The target is a bacterial FAD synthase middle domain-containing protein, or possibly one domain of it.

Target sequence: MYIFPGVPEIFRQKFDAIKERFREQPYHLRSVFVRIGEGTLADFLNDLLKNYPLLLLGSYPEFSNPDYKVKVTLESKDGGYLERALTELVARLPRDAVVRIE

Starting nanobody, numbered sequentially along the chain: QVQLVESGGGLVQAGGSLRLSCTASGYTFNIRVMAWYRQAPGKERELVAAIILGRFTMYADSVKGRFTISRDNTKNTVSLQMDSLKPEDTAVYYCNALVKTSGPTGVAEFWGQGTQVTVSS

This is the structural model for those sequences.
Amino acid sequence: MYIFPGVPEIFRQKFDAIKERFREQPYHLRSVFVRIGEGTLADFLNDLLKNYPLLLLGSYPEFSNPDYKVKVTLESKDGGYLERALTELVARLPRDAVVRIE
Amino acid sequence: QVQLVESGGGLVQAGGSLRLSCTASGYTFNIRVMAWYRQAPGKERELVAAIILGRFTMYADSVKGRFTISRDNTKNTVSLQMDSLKPEDTAVYYCNALVKTSGPTGVAEFWGQGTQVTVSS
């Protein structure tokens, strides 16, 4: 990996500016708890992001909870965009995969 | 493949109540989400409430605590009880269904014709 002199500082400055803009706007958050593993889930999440490229999507495996295997988080500054992405995701998943939606 | 028919719209004074009903017919076995959307003049269509997998409910913040989505006895009928109505709730309300298709990640979307809700001051 090749790094030009000053790249970390330039990157930090750009990141800080982006961070300040996000601090001024509220985010909407939804969580979907599923009983299927990340490997099975990956295709569904990748397909979702093709339709919702501005969605902030997280995947957090849980090893100590017997009720679910993965927590999926969906975030967006646009609540309507988020809600539509959520309904599309859960409509595509296997019927028995969803444990809880928050 | 799925037909959705809404009923229950009308004119009501602010503070009043209406109950919308949506009946699905056709190939309804694979319906995964049934939802109500609304569209006011000059605005984008927005989600109001959804019932997901016949179990989980979801509401827009603007209607939470005032609107209740539920399934009727047939399970092919979804209702939206709208209480404490405000003039801002004036819109065409559309029933929506997401139906799982034969593709591994495939989903089809169906809309009803819409029913007008008008809330007067």

All structures and outcomes here are computed predictions rather than measurements, and real binding may differ.

The first round makes two substitutions in the starting nanobody, N30→Y in CDR1 and R55→P in CDR2. N30 grazes target R95, and R55 lies at the fringe of target V98 and V99. With this pair, the complex is predicted to be far more loosely bound, and no reliable arrangement emerges. Such slight original contacts do not explain the loss, though proline may distort CDR2. The starting design remains the baseline.

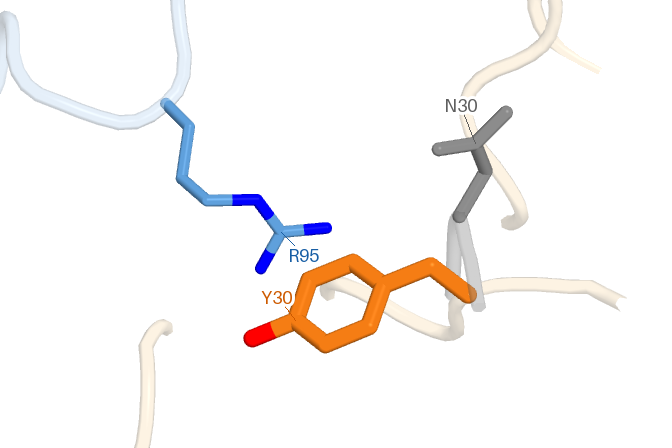
N30→Y near target R95, overlaid on the earlier pose, with the old side chain gray, the new one orange and target residues blue. These views use one predicted model apiece and draw its polar contacts as dashes; the text follows the consensus of the predictions, so the two can differ.

The next round pairs F56→L in CDR2 with L98→N in CDR3. F56 lies along the target strand from V98 to I101, while L98 rests against helix residues T87 and A91. The predicted binding verdict is strongly unfavorable, with the binder's placement uncertain. Giving up an aromatic face and making a nonpolar contact polar could each weaken the fit.

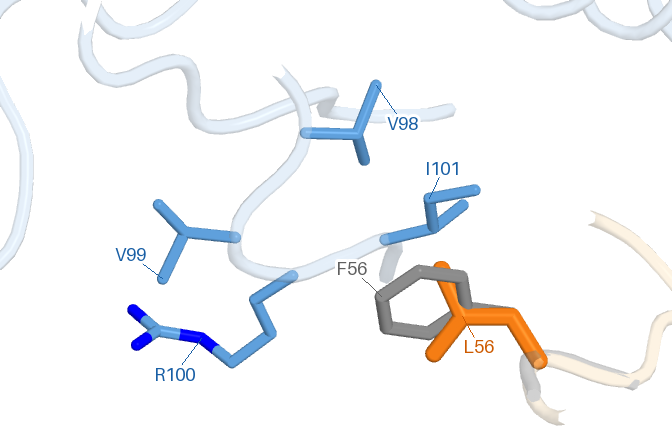
F56→L beside target V98 to I101, overlaid on the earlier pose.

R32→G in CDR1 comes with Y59→E in CDR2. R32 hydrogen-bonds to the backbone of target A91 and L93 and leans against R95, despite their shared charge, whereas Y59 only brushes target R30. Predicted affinity worsens sharply, and the complex has no dependable geometry. Glycine cannot replace arginine's side-chain hydrogen bonds, a plausible cause, although Y59→E may contribute.

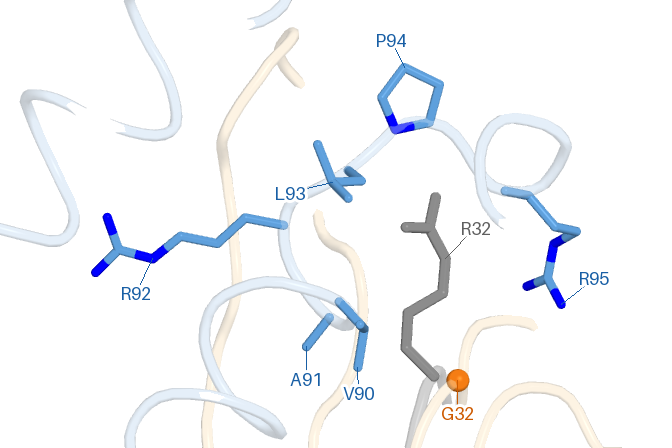
R32→G beside target V90 to R95, overlaid on the earlier pose.

L53→A and F56→V both alter CDR2, where L53 meets target V98 and F56 covers the strand from V98 to I101. With these substitutions, the modelled complex seems much more loosely bound and lacks a settled orientation. Shrinking both side chains probably leaves too little surface against the strand.

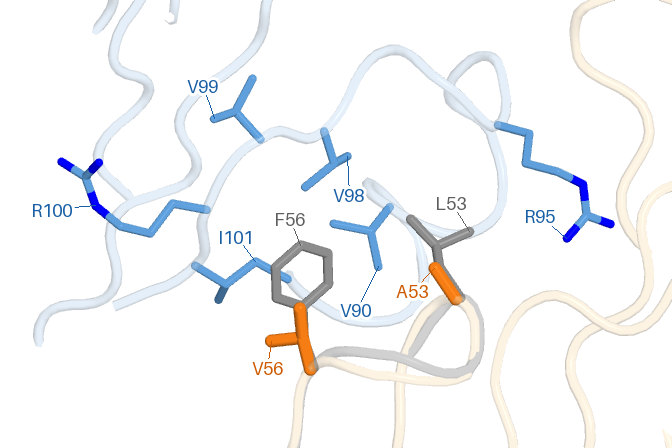
L53→A and F56→V near target R95 and V98 to I101, overlaid on the earlier pose.

The following round combines V33→I in CDR1 with L98→H. Both original residues contact target T87 and A91. The computed verdict on binding is heavily unfavorable, and the binder cannot be placed with confidence. Isoleucine may crowd the helix, or the polar histidine ring may suit it poorly.

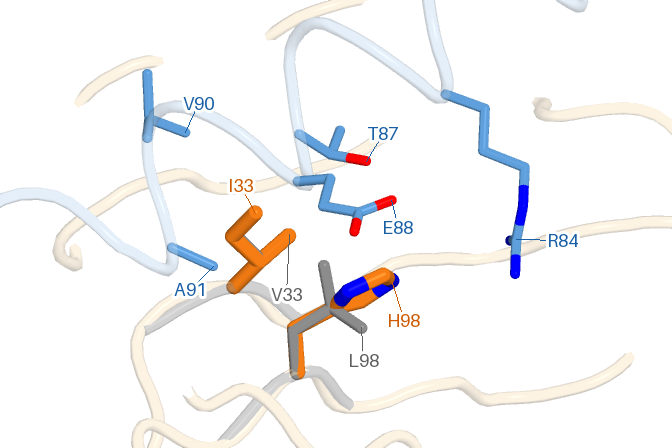
V33→I and L98→H near target T87, E88 and A91, overlaid on the earlier pose.

R32→I and K100→E change the binder residue that bonds to the backbone of target A91 and L93 and the CDR3 lysine that lies against target R92. Expected affinity falls steeply, with no trustworthy structure for the complex. Easing repulsion from the target's arginines might seem helpful, but the hydrogen bonds of binder R32 may matter more. The starting design is still the baseline.

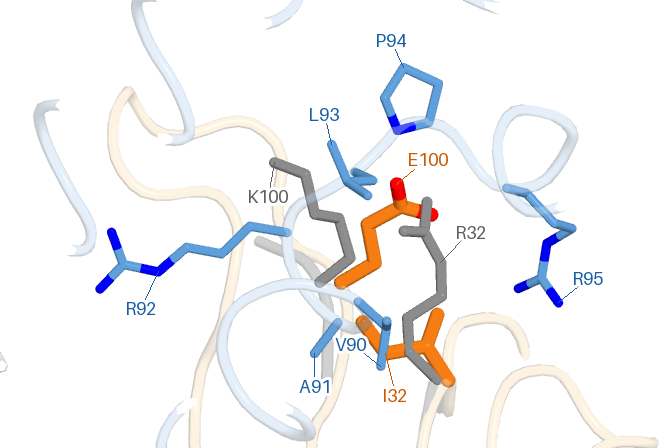
R32→I and K100→E beside target V90 to R95, overlaid on the earlier pose.

F56→W is next, together with P104→R in CDR3. F56 covers target V98 to I101, and P104 only skims target F44 and R92. With this pair, the predicted complex seems more tightly bound, and the variant becomes the baseline. W56 keeps the same strand contacts with a broader ring, while R104 forms a salt bridge with target D43. Either the larger aromatic surface or the new charge pair could account for the gain.

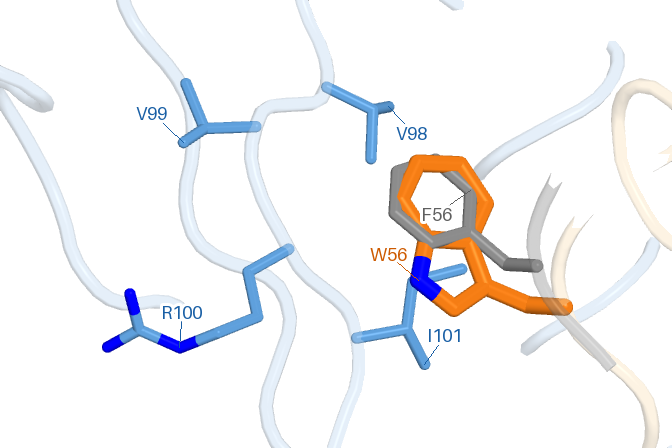
F56→W against target V98, V99, R100 and I101.

The next substitutions are V33→S and L53→D. In the baseline, V33 contacts target T87, and L53 contacts target V90 and V98. The predicted binding verdict is strongly favorable, and both are carried forward. D53 makes a salt bridge with target R95, and S33 only grazes T87 and A91. Binder R32 gains a hydrogen bond to the V90 backbone, A50 reaches T87 and L98 reaches E88, although a few contacts disappear, including the backbone bond from binder F29 to R95. Charge pairing and a smaller residue at 33 may together let the binder settle better against the helix.

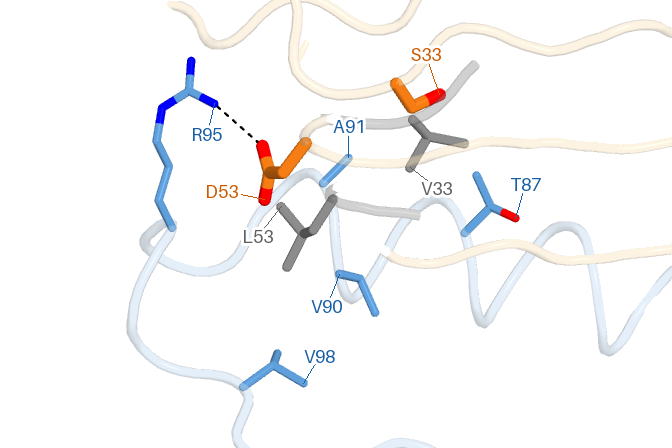
L53→D and V33→S near target T87, V90, A91, R95 and V98.

I52→P and Y59→R follow in CDR2, where I52 rests on target T87 and V90 and Y59 is marginally in contact with target E83. Predicted affinity worsens, so the baseline stands. Both new residues keep their predecessors' partners, but binder R32 loses its bond to the V90 backbone. Proline may shift the neighboring loops slightly.

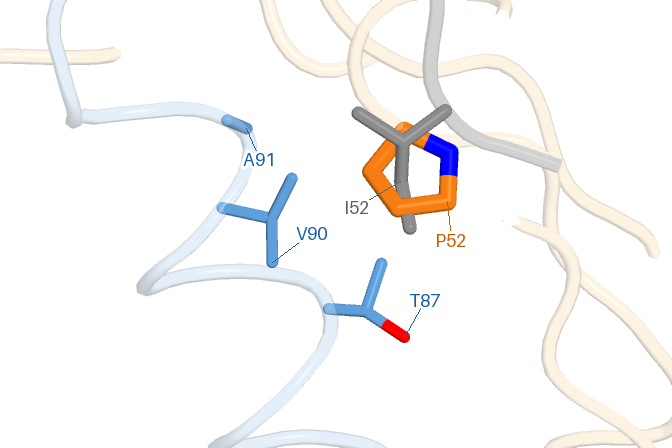
I52→P near target T87, V90 and A91.

S33→G and R55→Y alter two light contacts, S33 with target T87 and A91 and R55 with target V99. With them, the modelled complex seems far more loosely bound, and its arrangement is unresolved. The contacts offer little explanation, though a change in loop shape or flexibility is possible.

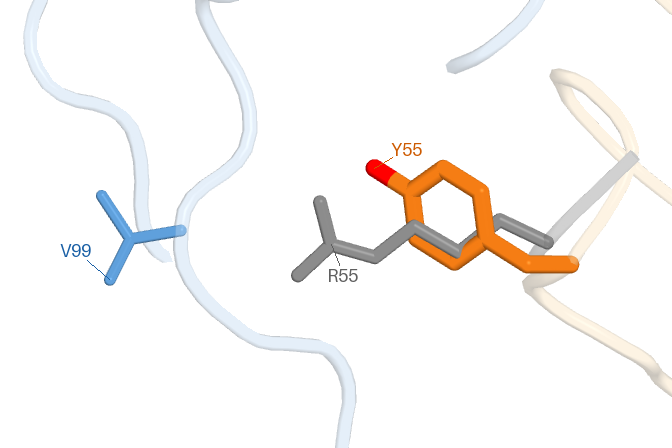
R55→Y near target V99, overlaid on the earlier pose.

The next round applies D53→E and R104→T. D53 pairs with target R95, while R104 pairs with target D43 and lies against F44. The computed binding verdict is unfavorable, and neither is kept. E53 sits near the like-charged target D96 instead of bridging to R95, T104 makes no lasting contact, and binder R32 loses its V90 bond. Two salt bridges vanish together, which likely explains the decline. Even with charge preserved, one extra methylene can evidently misplace a carboxylate.

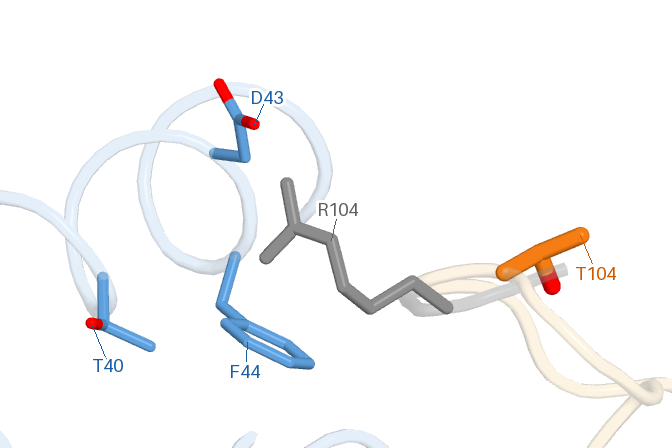
R104→T near target T40, D43 and F44.

I52→V is combined with G103→R in CDR3. I52 contacts target T87 and V90, whereas G103 has no consistent partner. Expected affinity improves, making this the new baseline. V52 touches A91 as well as T87 and V90, and binder M58 gains contact with T87. R103 forms a salt bridge with target D47, though it also approaches the positive target R92. Closer seating on the helix, the added charge pair or both may be responsible.

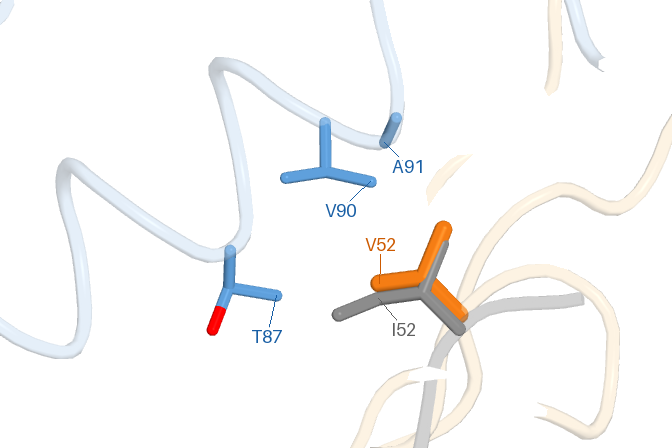
I52→V against target T87, V90 and A91.

A50→D and D53→M come next in CDR2, where A50 sits against target T87 and D53 pairs with target R95. With these substitutions, the predicted complex seems more loosely bound, and the baseline is retained. D50 bridges to target R84 and hydrogen-bonds to T87, and binder Y37 and N96 also bond to R84. However, M53 merely lies against R95, and binder R32 loses both its V90 bond and its packing with R95. The new polar network apparently fails to offset these losses, perhaps because burying aspartate is costly.

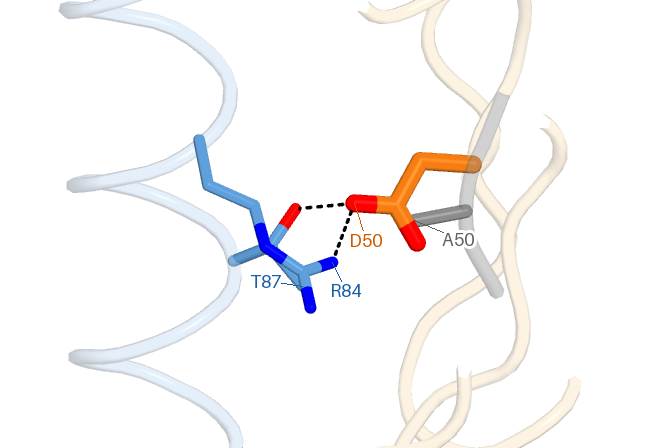
A50→D near target R84 and T87.

The following round tests M58→R in CDR2 with L98→M. M58 rests against target L86 and T87, and L98 against target E88 and A91. The predicted binding verdict is strongly unfavorable. M98 keeps the same partners, while R58 trades T87 for I101, and binder W56 loses contact with target V90 and R100. Binder E109 gains a salt bridge with target R84, but K64 comes near the like-charged target R30. A charge beside nonpolar L86 and I101 may disturb the packing, although the two substitutions cannot be separated.

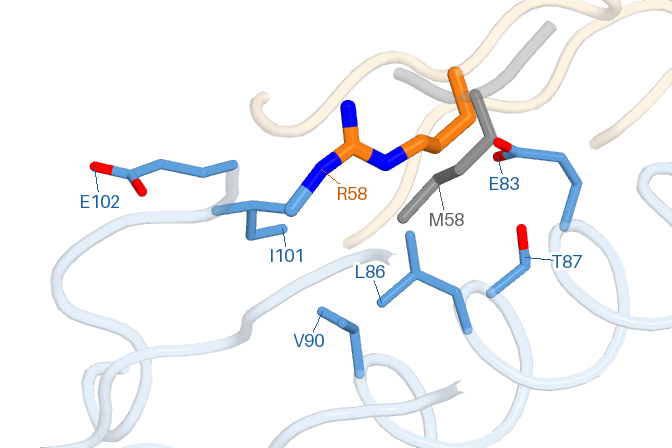
M58→R near target E83, L86, T87, V90 and I101.

V52→L is paired with R103→G. V52 fits against target T87, V90 and A91, and R103 pairs with target D47. Computed affinity worsens, leaving the baseline unchanged. G103 has no steady partner and L52 misses A91. Despite a few gains elsewhere, binder A50 loses T87 and W56 loses V90 and V99. The missing salt bridge and a bulkier residue holding CDR2 off the target are both plausible causes.

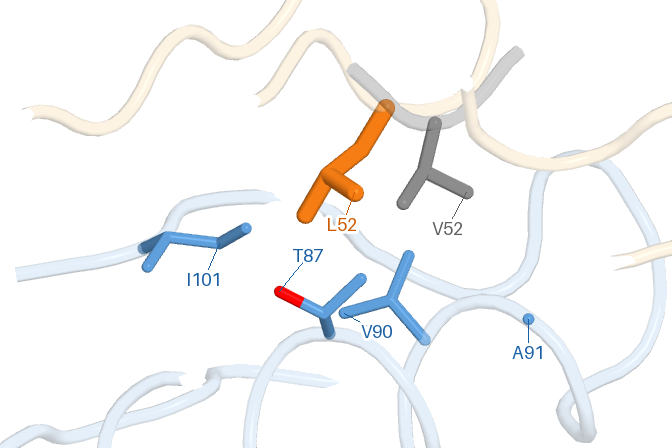
V52→L near target T87, V90, A91 and I101.

V52→Y accompanies G106→P in CDR3. V52 occupies the space by target T87, V90 and A91, while G106 lightly touches target R92. With this pair, the modelled complex seems much more loosely bound, and no convincing placement is found. Tyrosine may be too large for that space, and proline may force CDR3 out of shape.

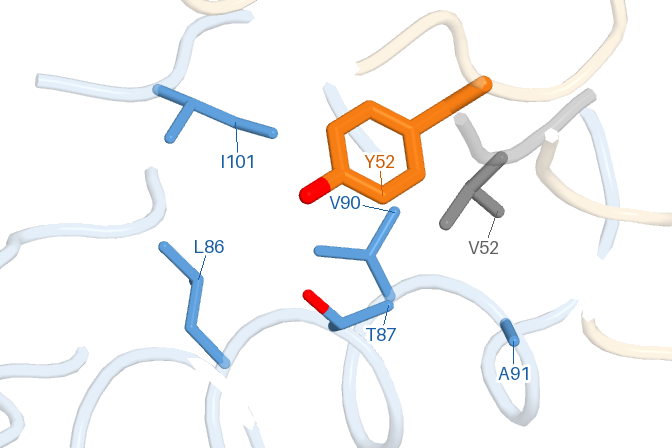
V52→Y near target L86, T87, V90, A91 and I101, overlaid on the earlier pose.

D53→S and M58→L change the partner of target R95 and the methionine against target L86 and T87. The predicted binding verdict is unfavorable, and the baseline stays. L58 preserves methionine's contacts, but S53 only brushes V90 and R95. Binder R32 loses its V90 bond and A50 loses T87. Removal of the salt bridge is the more evident explanation, though it is not tested alone.

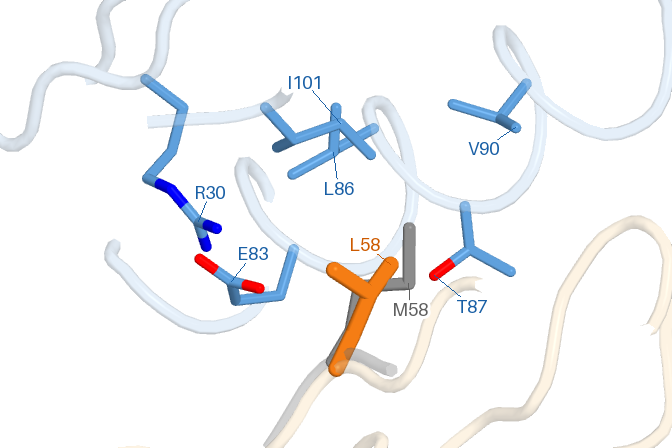
M58→L near target E83, L86, T87, V90 and I101.

The best design overall is the baseline reached with I52→V and G103→R, which also carries V33→S, L53→D, F56→W and P104→R. It has a confidently modelled interface and is predicted to bind far better than the starting nanobody.

Final sequence: QVQLVESGGGLVQAGGSLRLSCTASGYTFNIRSMAWYRQAPGKERELVAAIVDGRWTMYADSVKGRFTISRDNTKNTVSLQMDSLKPEDTAVYYCNALVKTSRRTGVAEFWGQGTQVTVSS

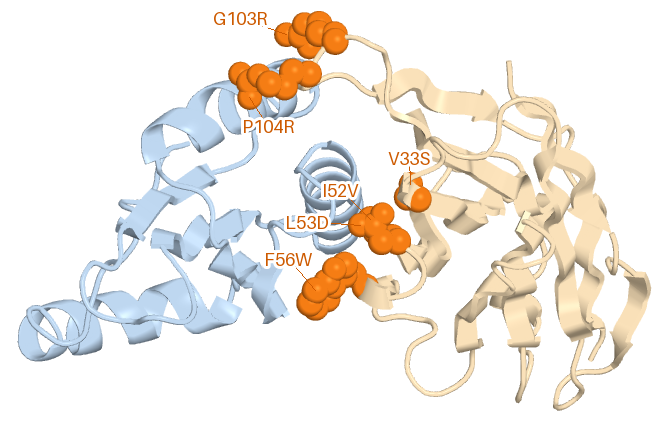
The final complex, with the target pale blue, the binder pale orange and side chains that differ from the start shown as orange spheres.

Because the substitutions come in pairs, each preference is an inference. Against the target helix at T87, V90 and A91, the predictions favor compact binder residues, namely S33, A50 and V52, flanked by nonpolar M58 and L98. The target strand from V98 to I101 suits a broad aromatic residue such as binder W56. At the end of the helix, binder R32 supplies hydrogen bonds to the target backbone, and aspartate at binder position 53 has the charge and reach to pair with target R95. Arginines at binder positions 103 and 104 complement target D47 and D43.

The predictions disfavor designs that replace binder R32 or D53, shrink position 56, enlarge position 52, or put polar or charged groups at 50, 58 or 98. New prolines in the binder's loops also appear only in designs predicted to bind less well.